Designing a minibinder against an Actinomycetes cupin

The target is a cupin from Actinomycetes, or possibly one domain of it: MDANSLTTLARTLLEQAHEVSSGRAAHNLHGGRGRRLQQTVIALVRGEKLKEHENPGEATLQVIEGRVELAAGEDFVTLSAGEHAVIPQQRHSLHAQEDSVVLLSLVNNH

The starting binder is: QRRPWEELSGDERDAAIKAAYQRVGGRSLEEVEAEFRELLRWIRDSGDRFQAALPFHMLFGSSEFFDLAN

Modelled complex:
């Protein structure tokens, strides 16, 4: 059983995100084929977005660093480090209002 | 299926995601390897690979997806 430093990972991923043209980098913390629970850490440079999409199952978002806006339909919420939201099962988008790192947790029921 | 991901409407994207999970989910890798490779190729050929790959990451092993996306 190994532990992971989300703080160290966040710093590393933000460095990687700054080095690529997309301004985004990700790391699978847990998951893949044959697993229901999926956890992905995503770094976004300030101003970068994840455009509208829908997740195939229940999902939550935790902010490890920075500040993001989570939007779905006409609703939105701004989340800062230490904050959490349930992602609605509908099209949603994410916008980094500063350099940010988030943890996406998702259940694959397929 | 050759249309780039970024040219799809939101409804077309949702349908493509649903179809991929229906074809691949719960089935062995041997049964779906060709479909899996086709999906990876489509993502690789997209203008924004990170955005295209994100909805499908549960269908991949972690490194396959993020080697494409990063």
């Amino acid at each position: 059983m190994d532990a992971n430093s989300l703080t160290t990972l966040a710093r590393t991923l933000l460095e990687q995100a700054h080095e690529v043209s997309s301004g985004r980098a990700a790391h699978n913390l847990h998951g893949g084929r044959g697993r229901r629970l999926q956890q992905t850490v995503i770094a976004l440079v300030r101003g970068e977005k994840l455009k509208e999409h829908e997740n195939p199952g229940e999902a939550t978002l935790q902010v490890i660093e920075g500040r993001v806006e989570l939007a779905a339909g006409e609703d939105f919420v701004t989340l800062s480090a230490g904050e959490h939201a349930v992602i609605p099962q509908q099209r949603h988008s994410l916008h980094a209002q500063e350099d940010s790192v988030v943890l996406l947790s998702l259940v694959n029921n397929h | 299926q050759r249309r780039p991901w970024e040219e799809l409407s939101g409804d077309e994207r949702d349908a493509a995601i649903k179809a991929a999970y229906q074809r691949v989910g719960g089935r062995s890798l041997e049964e779906v390897e060709a479909e899996f490779r086709e999906l990876l190729r489509w993502i690789r050929d997209s203008g924004d690979r990170f955005q295209a790959a994100l909805p499908f990451h549960m269908l991949f092993g972690s490194s396959e997806f993020f080697d494409l996306a990063n």

Every structure and effect on binding here is a computed prediction, plausible but unmeasured.

The first candidate mutates the binder with Gly10Ile, Asp11Gln and Phe60Trp. Its predicted interface is likely about as good as the original. Trp60 rests against target Arg33 and shares a backbone hydrogen bond with it, where the phenylalanine only grazed that loop. However, binder position 11 loses its salt bridge to target Arg91, so gains and losses may cancel. The starting binder remains the working design.

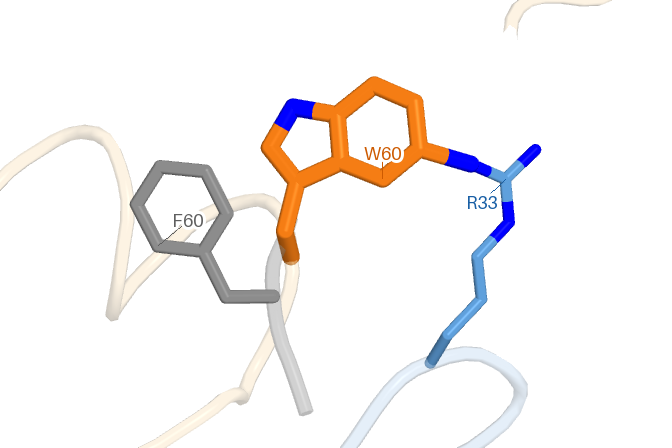
Phe60Trp beside target Arg33, with the old side chain in gray, the new one in orange and the target in blue. These views use one predicted model apiece and draw its polar contacts as dashes; a bond that most other predictions lack is treated as absent in the text.

Next come Phe36Asn and Phe50Ile, a probable impairment of predicted binding. Binder Phe50 normally lies against target Arg24, Ala25, Ala26, Ile42 and Leu50, and isoleucine may be too small to cover that patch. Binder Phe36 has no stable target contact, but a polar replacement could disturb the fold. The candidate cannot be placed reliably on the target, so its new contacts are unknown.

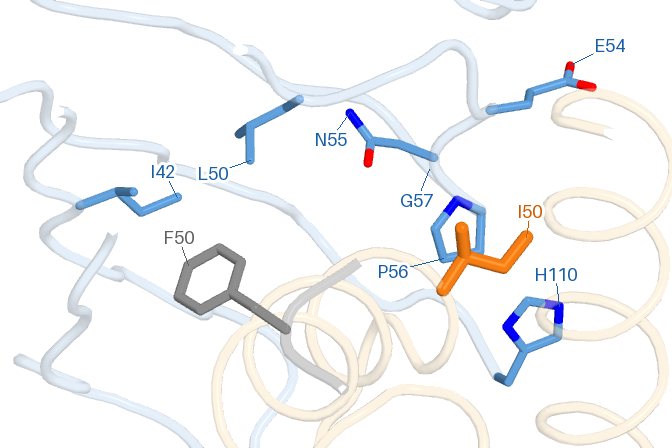
Phe50Ile overlaid on the earlier pose, with target Ile42 and Leu50.

Gly26His, Gln51Tyr and Phe66Asn together make a poorer predicted binder than the working design, with an uncertain position. Binder Gly26 hardly meets the target. Binder Gln51, though, sits against target Leu50 and Lys51 and hydrogen bonds to the latter's backbone, while binder Phe66 covers target Ala26 and Thr40. Losing either the well-placed amide or the hydrophobic ring could explain the decline.

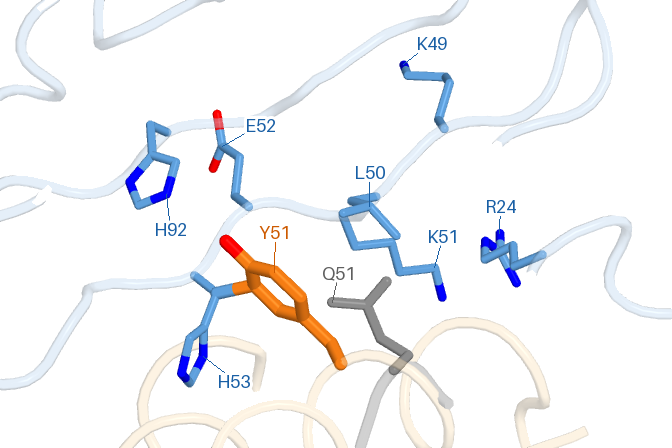
Gln51Tyr with target Leu50, Lys51 and His53.

With Arg13Lys and Met58Gln, the predicted interface is likely better. Binder position 13 has no lasting target contact before or after. Met58 lay against target Gln38 and Leu106, while Gln58 keeps the leucine contact and adds a hydrogen bond from its backbone to target Asn108. Elsewhere, binder Ser46 and Asn70 engage the target loop around Ser22, though salt bridges to target Arg24 and Arg91 disappear. Neither mutation can be credited alone, and both enter the working design.

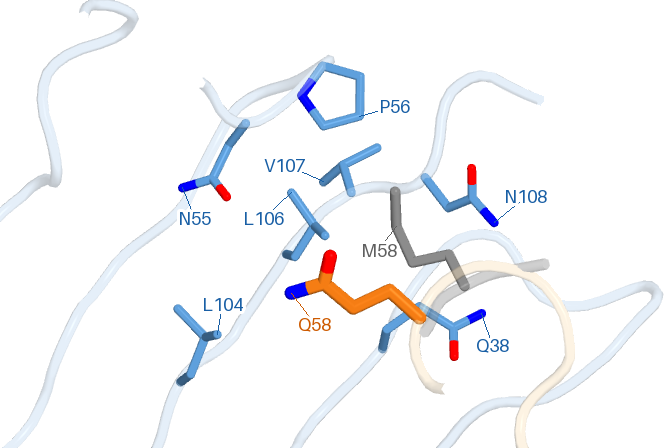
Met58Gln with target Gln38, Leu106 and Asn108.

His57Arg with Asn70Lys is predicted to be a large impairment. Binder His57 touches target Asn28 and hydrogen bonds to target Thr40. Binder Asn70 touches target Val20 and hydrogen bonds to target Ser22 and the Arg24 backbone. No dependable pose emerges for the candidate, but long, positively charged side chains may fit poorly where these shorter polar ones sit.

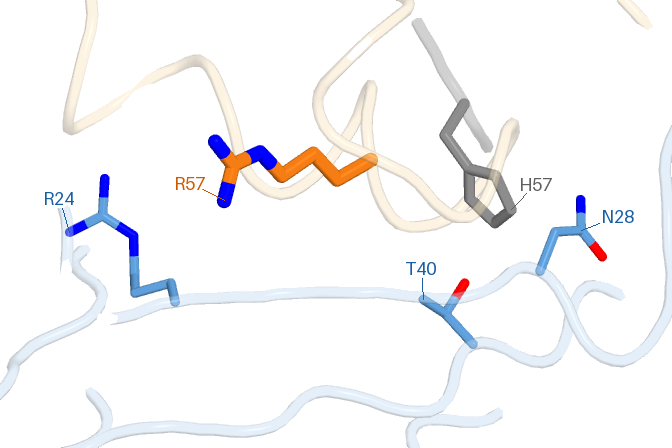
His57Arg with target Arg24, Asn28 and Thr40.

Relative to the working design, Ser46Leu and Gln58Ile make a far poorer predicted binder. Binder Ser46 nestles against target Ser21 and Ser22, and binder Gln58 meets target Leu106 and Asn108. Leucine might crowd the serine loop, or the branched isoleucine might sit awkwardly in its helix, but the modelled complex is too uncertain to tell.

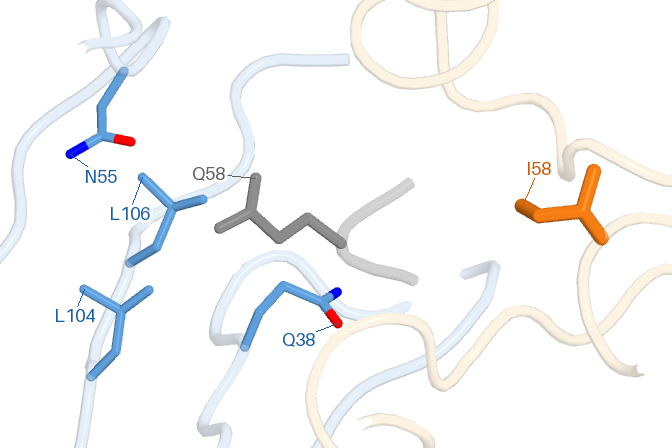
Gln58Ile overlaid on the earlier pose, with target Gln38, Leu104 and Leu106.

For Gln58Met with Leu59Arg, the predicted interface is likely worse, and the placement is unresolved. The first mutation removes the recently adopted glutamine beside target Leu106. The second puts a charge where leucine only brushed target Asn108 and His110. Restoring methionine may undo the earlier gain, although the arginine's share is unknown.

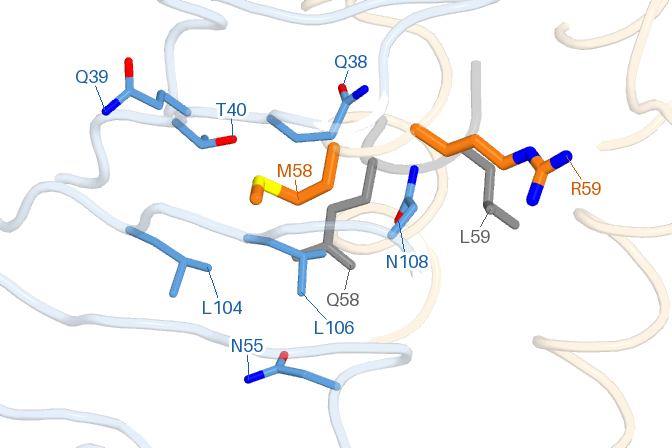
Gln58Met and Leu59Arg with target Gln38, Leu106 and Asn108.

Ser28Glu, Asp48Asn and Asn70Gly amount to a probable large loss in predicted binding, with no clear pose. Binder Ser28 only skims target Arg33, so the other two are easier to suspect. Neutral asparagine cannot keep binder Asp48's salt bridge to target Lys51, and glycine has no side chain to replace binder Asn70's contacts with target Val20, Ser22 and Arg24.

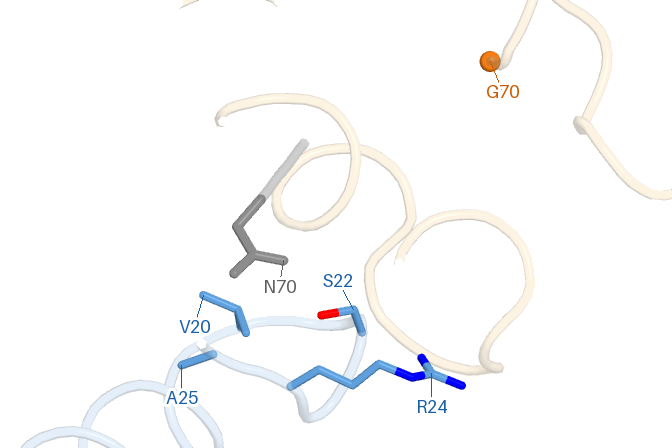
Asn70Gly overlaid on the earlier pose, with target Val20, Ser22 and Arg24.

Pairing Asp48Asn with His57Arg is expected to make a much weaker binder than the working design. It removes the charge that pairs with target Lys51 and puts a long side chain where histidine met target Asn28 and Thr40. Both mutations have appeared in other poor candidates, but neither is tested alone, and there is no trustworthy pose to separate them.

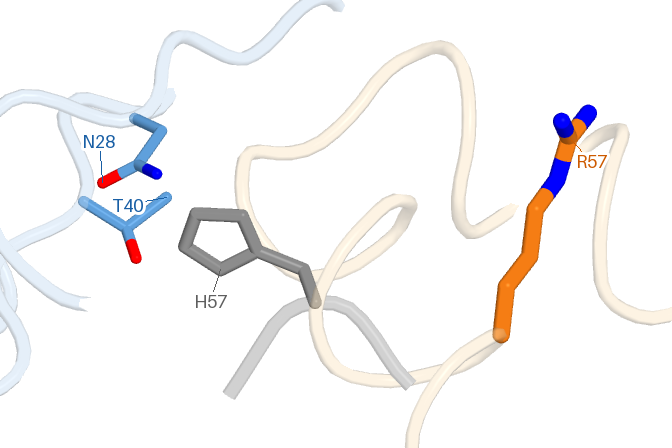
His57Arg overlaid on the earlier pose, with target Asn28 and Thr40.

With Gly47Ala, Gln58Met and Leu59His, the computed interface is likely far worse. Binder Gly47 lightly touches target Ser22 and Arg24, and binder Leu59 is similarly peripheral. Methionine again replaces the glutamine beside target Leu106, but the starting binder accommodated it. With the new placement uncertain, the contacts do not explain so large a drop.

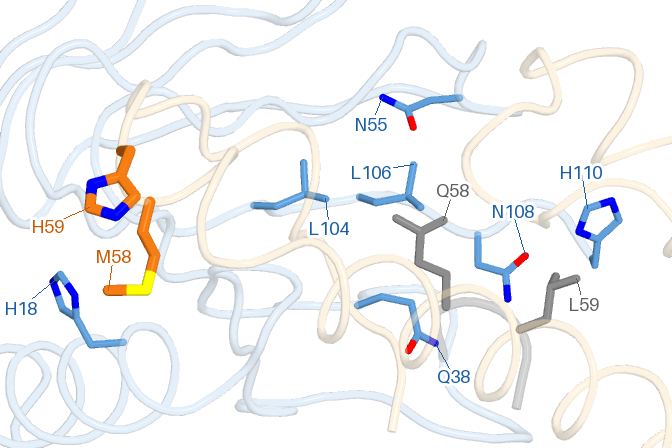
Gln58Met and Leu59His overlaid on the earlier pose, with target Leu106, Asn108 and His110.

Gln51Asp with Phe66Tyr is predicted to be a severe impairment, and the binder finds no convincing position. Aspartate is shorter than glutamine and lacks its hydrogen bond donor, so it may lose the link to the target's Lys51 backbone. Tyrosine adds a hydroxyl that may not fit where the phenylalanine meets target Ala26 and Thr40.

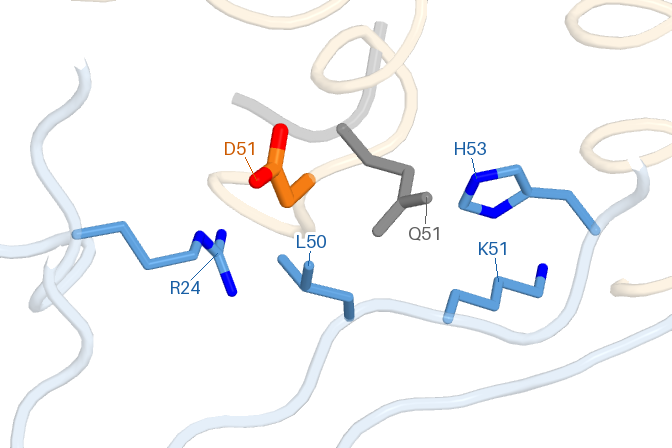
Gln51Asp with target Leu50, Lys51 and His53.

Compared with the working design, Asp14His, Ser28Tyr and Ser63Asn give a far poorer predicted binder, also without a reliable pose. Binder Asp14 and Ser28 make only glancing contact with target Glu52 and Arg33, respectively. Binder Ser63 hydrogen bonds to the backbone of target Asn28, a close approach that may leave no room for asparagine.

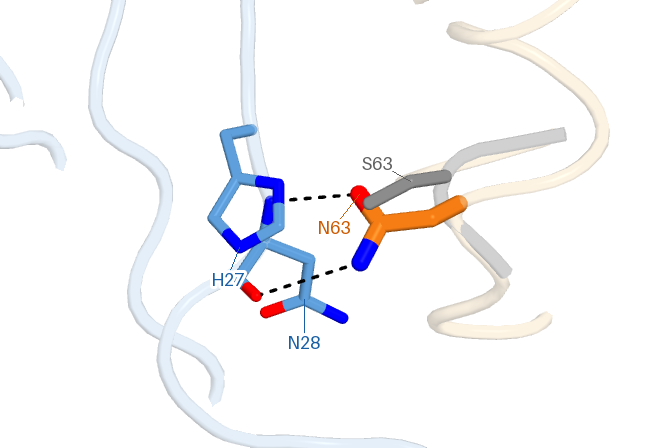
Ser63Asn with target His27 and Asn28.

For Ser46Pro with His57Ala, the predicted interface is likely far better. Pro46 keeps the serine's contacts with target Ser21 and Ser22, while Ala57 gives up the hydrogen bond to target Thr40 and scarcely reaches target Asn28. Binder Asp11 regains its salt bridge to target Arg91, and binder Leu59 and Ser63 gain hydrogen bonds to target Arg33 and His27, respectively. Binder Gln58 leaves target Leu106.

Proline may stiffen the start of its helix, or the small alanine may let the binder settle more comfortably. Either way, a design can lose a hydrogen bond and still come out ahead. Both mutations join the working design.

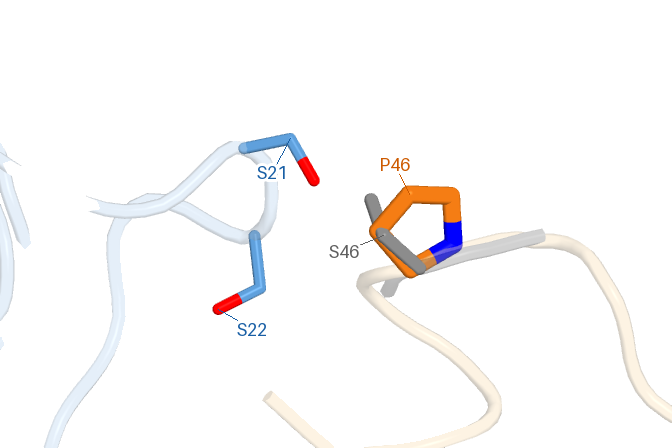
Ser46Pro with target Ser21 and Ser22.

Gly47Tyr, Asp48Trp and Gly61Tyr bring a probable steep fall in predicted binding. Binder Gly47 lies just within reach of target Ser22 and Arg24, and binder Gly61 of target Asn28, Gly31 and Gly32. Large rings may not fit there, and tryptophan cannot form the salt bridge to target Lys51. The candidate's own contacts cannot be established.

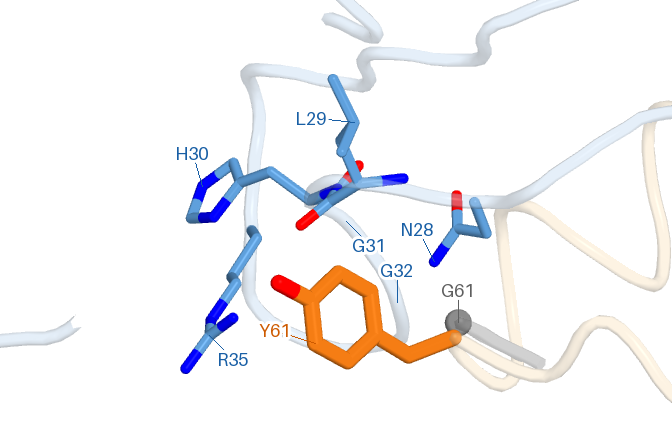
Gly61Tyr overlaid on the earlier pose, with target Asn28, Gly31 and Gly32.

Phe50Ile and Leu54Val make a much poorer predicted binder than the working design, and it adopts a different pose. Ile50 keeps target Arg24, Ala25 and Ala26 but loses target Ile42 and Leu50. Val54 rests on target Leu50 and His53, whereas the leucine lightly touched target Thr40, Ile42 and Leu50. The smaller pair seems unable to span the same hydrophobic patch.

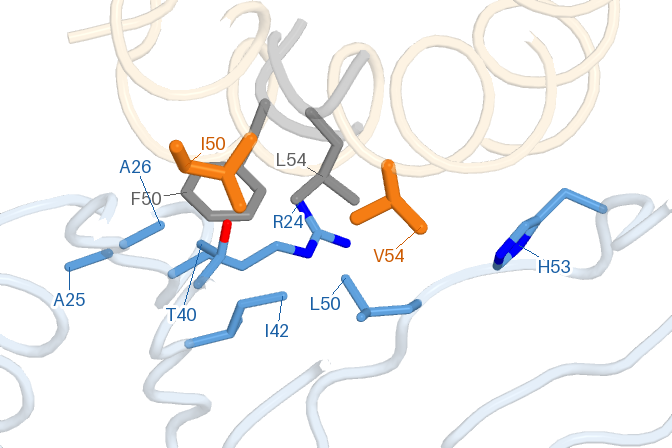
Phe50Ile and Leu54Val with target Ala26, Ile42, Leu50 and His53.

With Gly10Gln, Asp14Gln and Leu59Arg, the modelled interface is likely better. Where glycine only grazed target Arg91, Gln10 lies against target Lys51 and Glu52 and hydrogen bonds to the latter's backbone. Gln14 trades a salt bridge to target Arg91 for contact with target His53. Arg59 loses the backbone hydrogen bond to target Arg33 and makes only faint contacts. The glutamines are a plausible source of the gain, though neither is tested alone. All three mutations are kept.

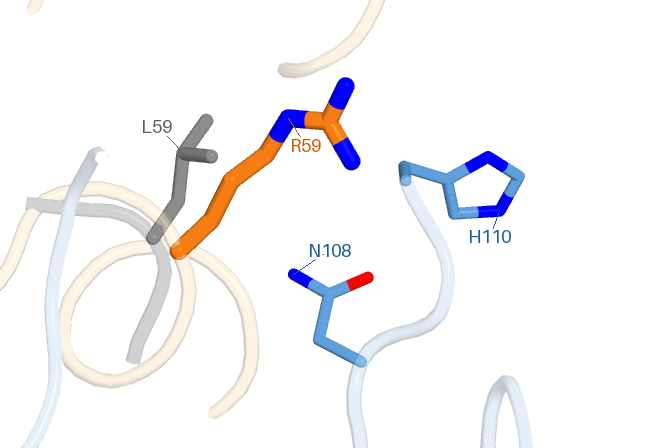
Leu59Arg with target Asn108 and His110.

Gln14Asp, Leu39Phe and Pro46Glu are predicted to be a major impairment, leaving the pose in doubt. Aspartate replaces the glutamine against target His53, though earlier working designs tolerated it. Binder Leu39 has no persistent target contact, so phenylalanine may act through the fold. Glutamate puts a flexible, charged side chain where compact proline met target Ser21 and Ser22, which could unsettle that contact.

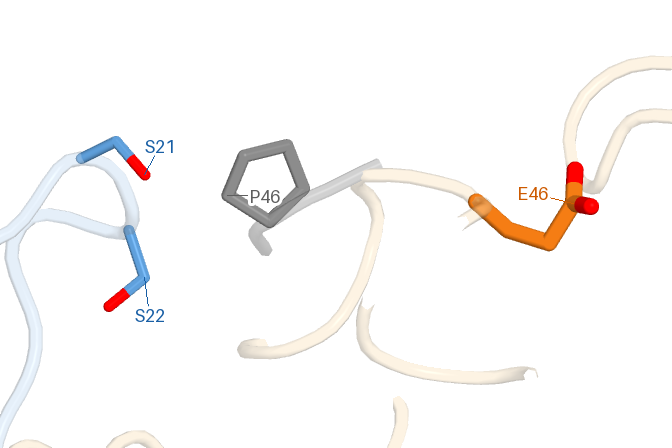
Pro46Glu overlaid on the earlier pose, with target Ser21 and Ser22.

The best design overall carries Gly10Gln, Arg13Lys, Asp14Gln, Ser46Pro, His57Ala, Met58Gln and Leu59Arg. Its interface is confidently modelled and predicted to be far better than the starting one.

Its sequence is: QRRPWEELSQDEKQAAIKAAYQRVGGRSLEEVEAEFRELLRWIRDPGDRFQAALPFAQRFGSSEFFDLAN

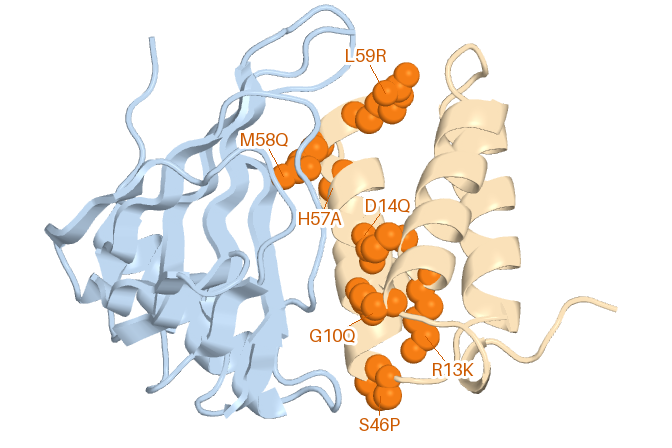
The whole final complex, with the target in pale blue, the binder in pale orange and side chains that differ from the start as orange spheres.

Against this cupin, the predictions favor a hydrophobic center on the target's strands. Binder Phe50 spans target Arg24 to Ala26, Ile42 and Leu50, binder Leu54 covers target Thr40 and Ile42, and binder Phe66 covers target Ala26 and Thr40. Around it they favor neutral polar side chains that hydrogen bond to the target's backbone, namely binder Gln10, Gln51, Ser63 and Asn70. Binder Asp11 and Asp48 supply negative charges for target Arg91 and Lys51. The preferred combination also has compact residues at binder positions 46 and 57, and glutamines at 14 and 58.

The predictions disfavor candidates that shrink the binder's hydrophobic center, replace its Gln51, Ser63, Phe66 or Asn70, neutralize its Asp48, or put bulky side chains at its positions 46, 47, 57 or 61. Since the mutations all come in groups, these preferences are firmer for the combinations than for any single residue.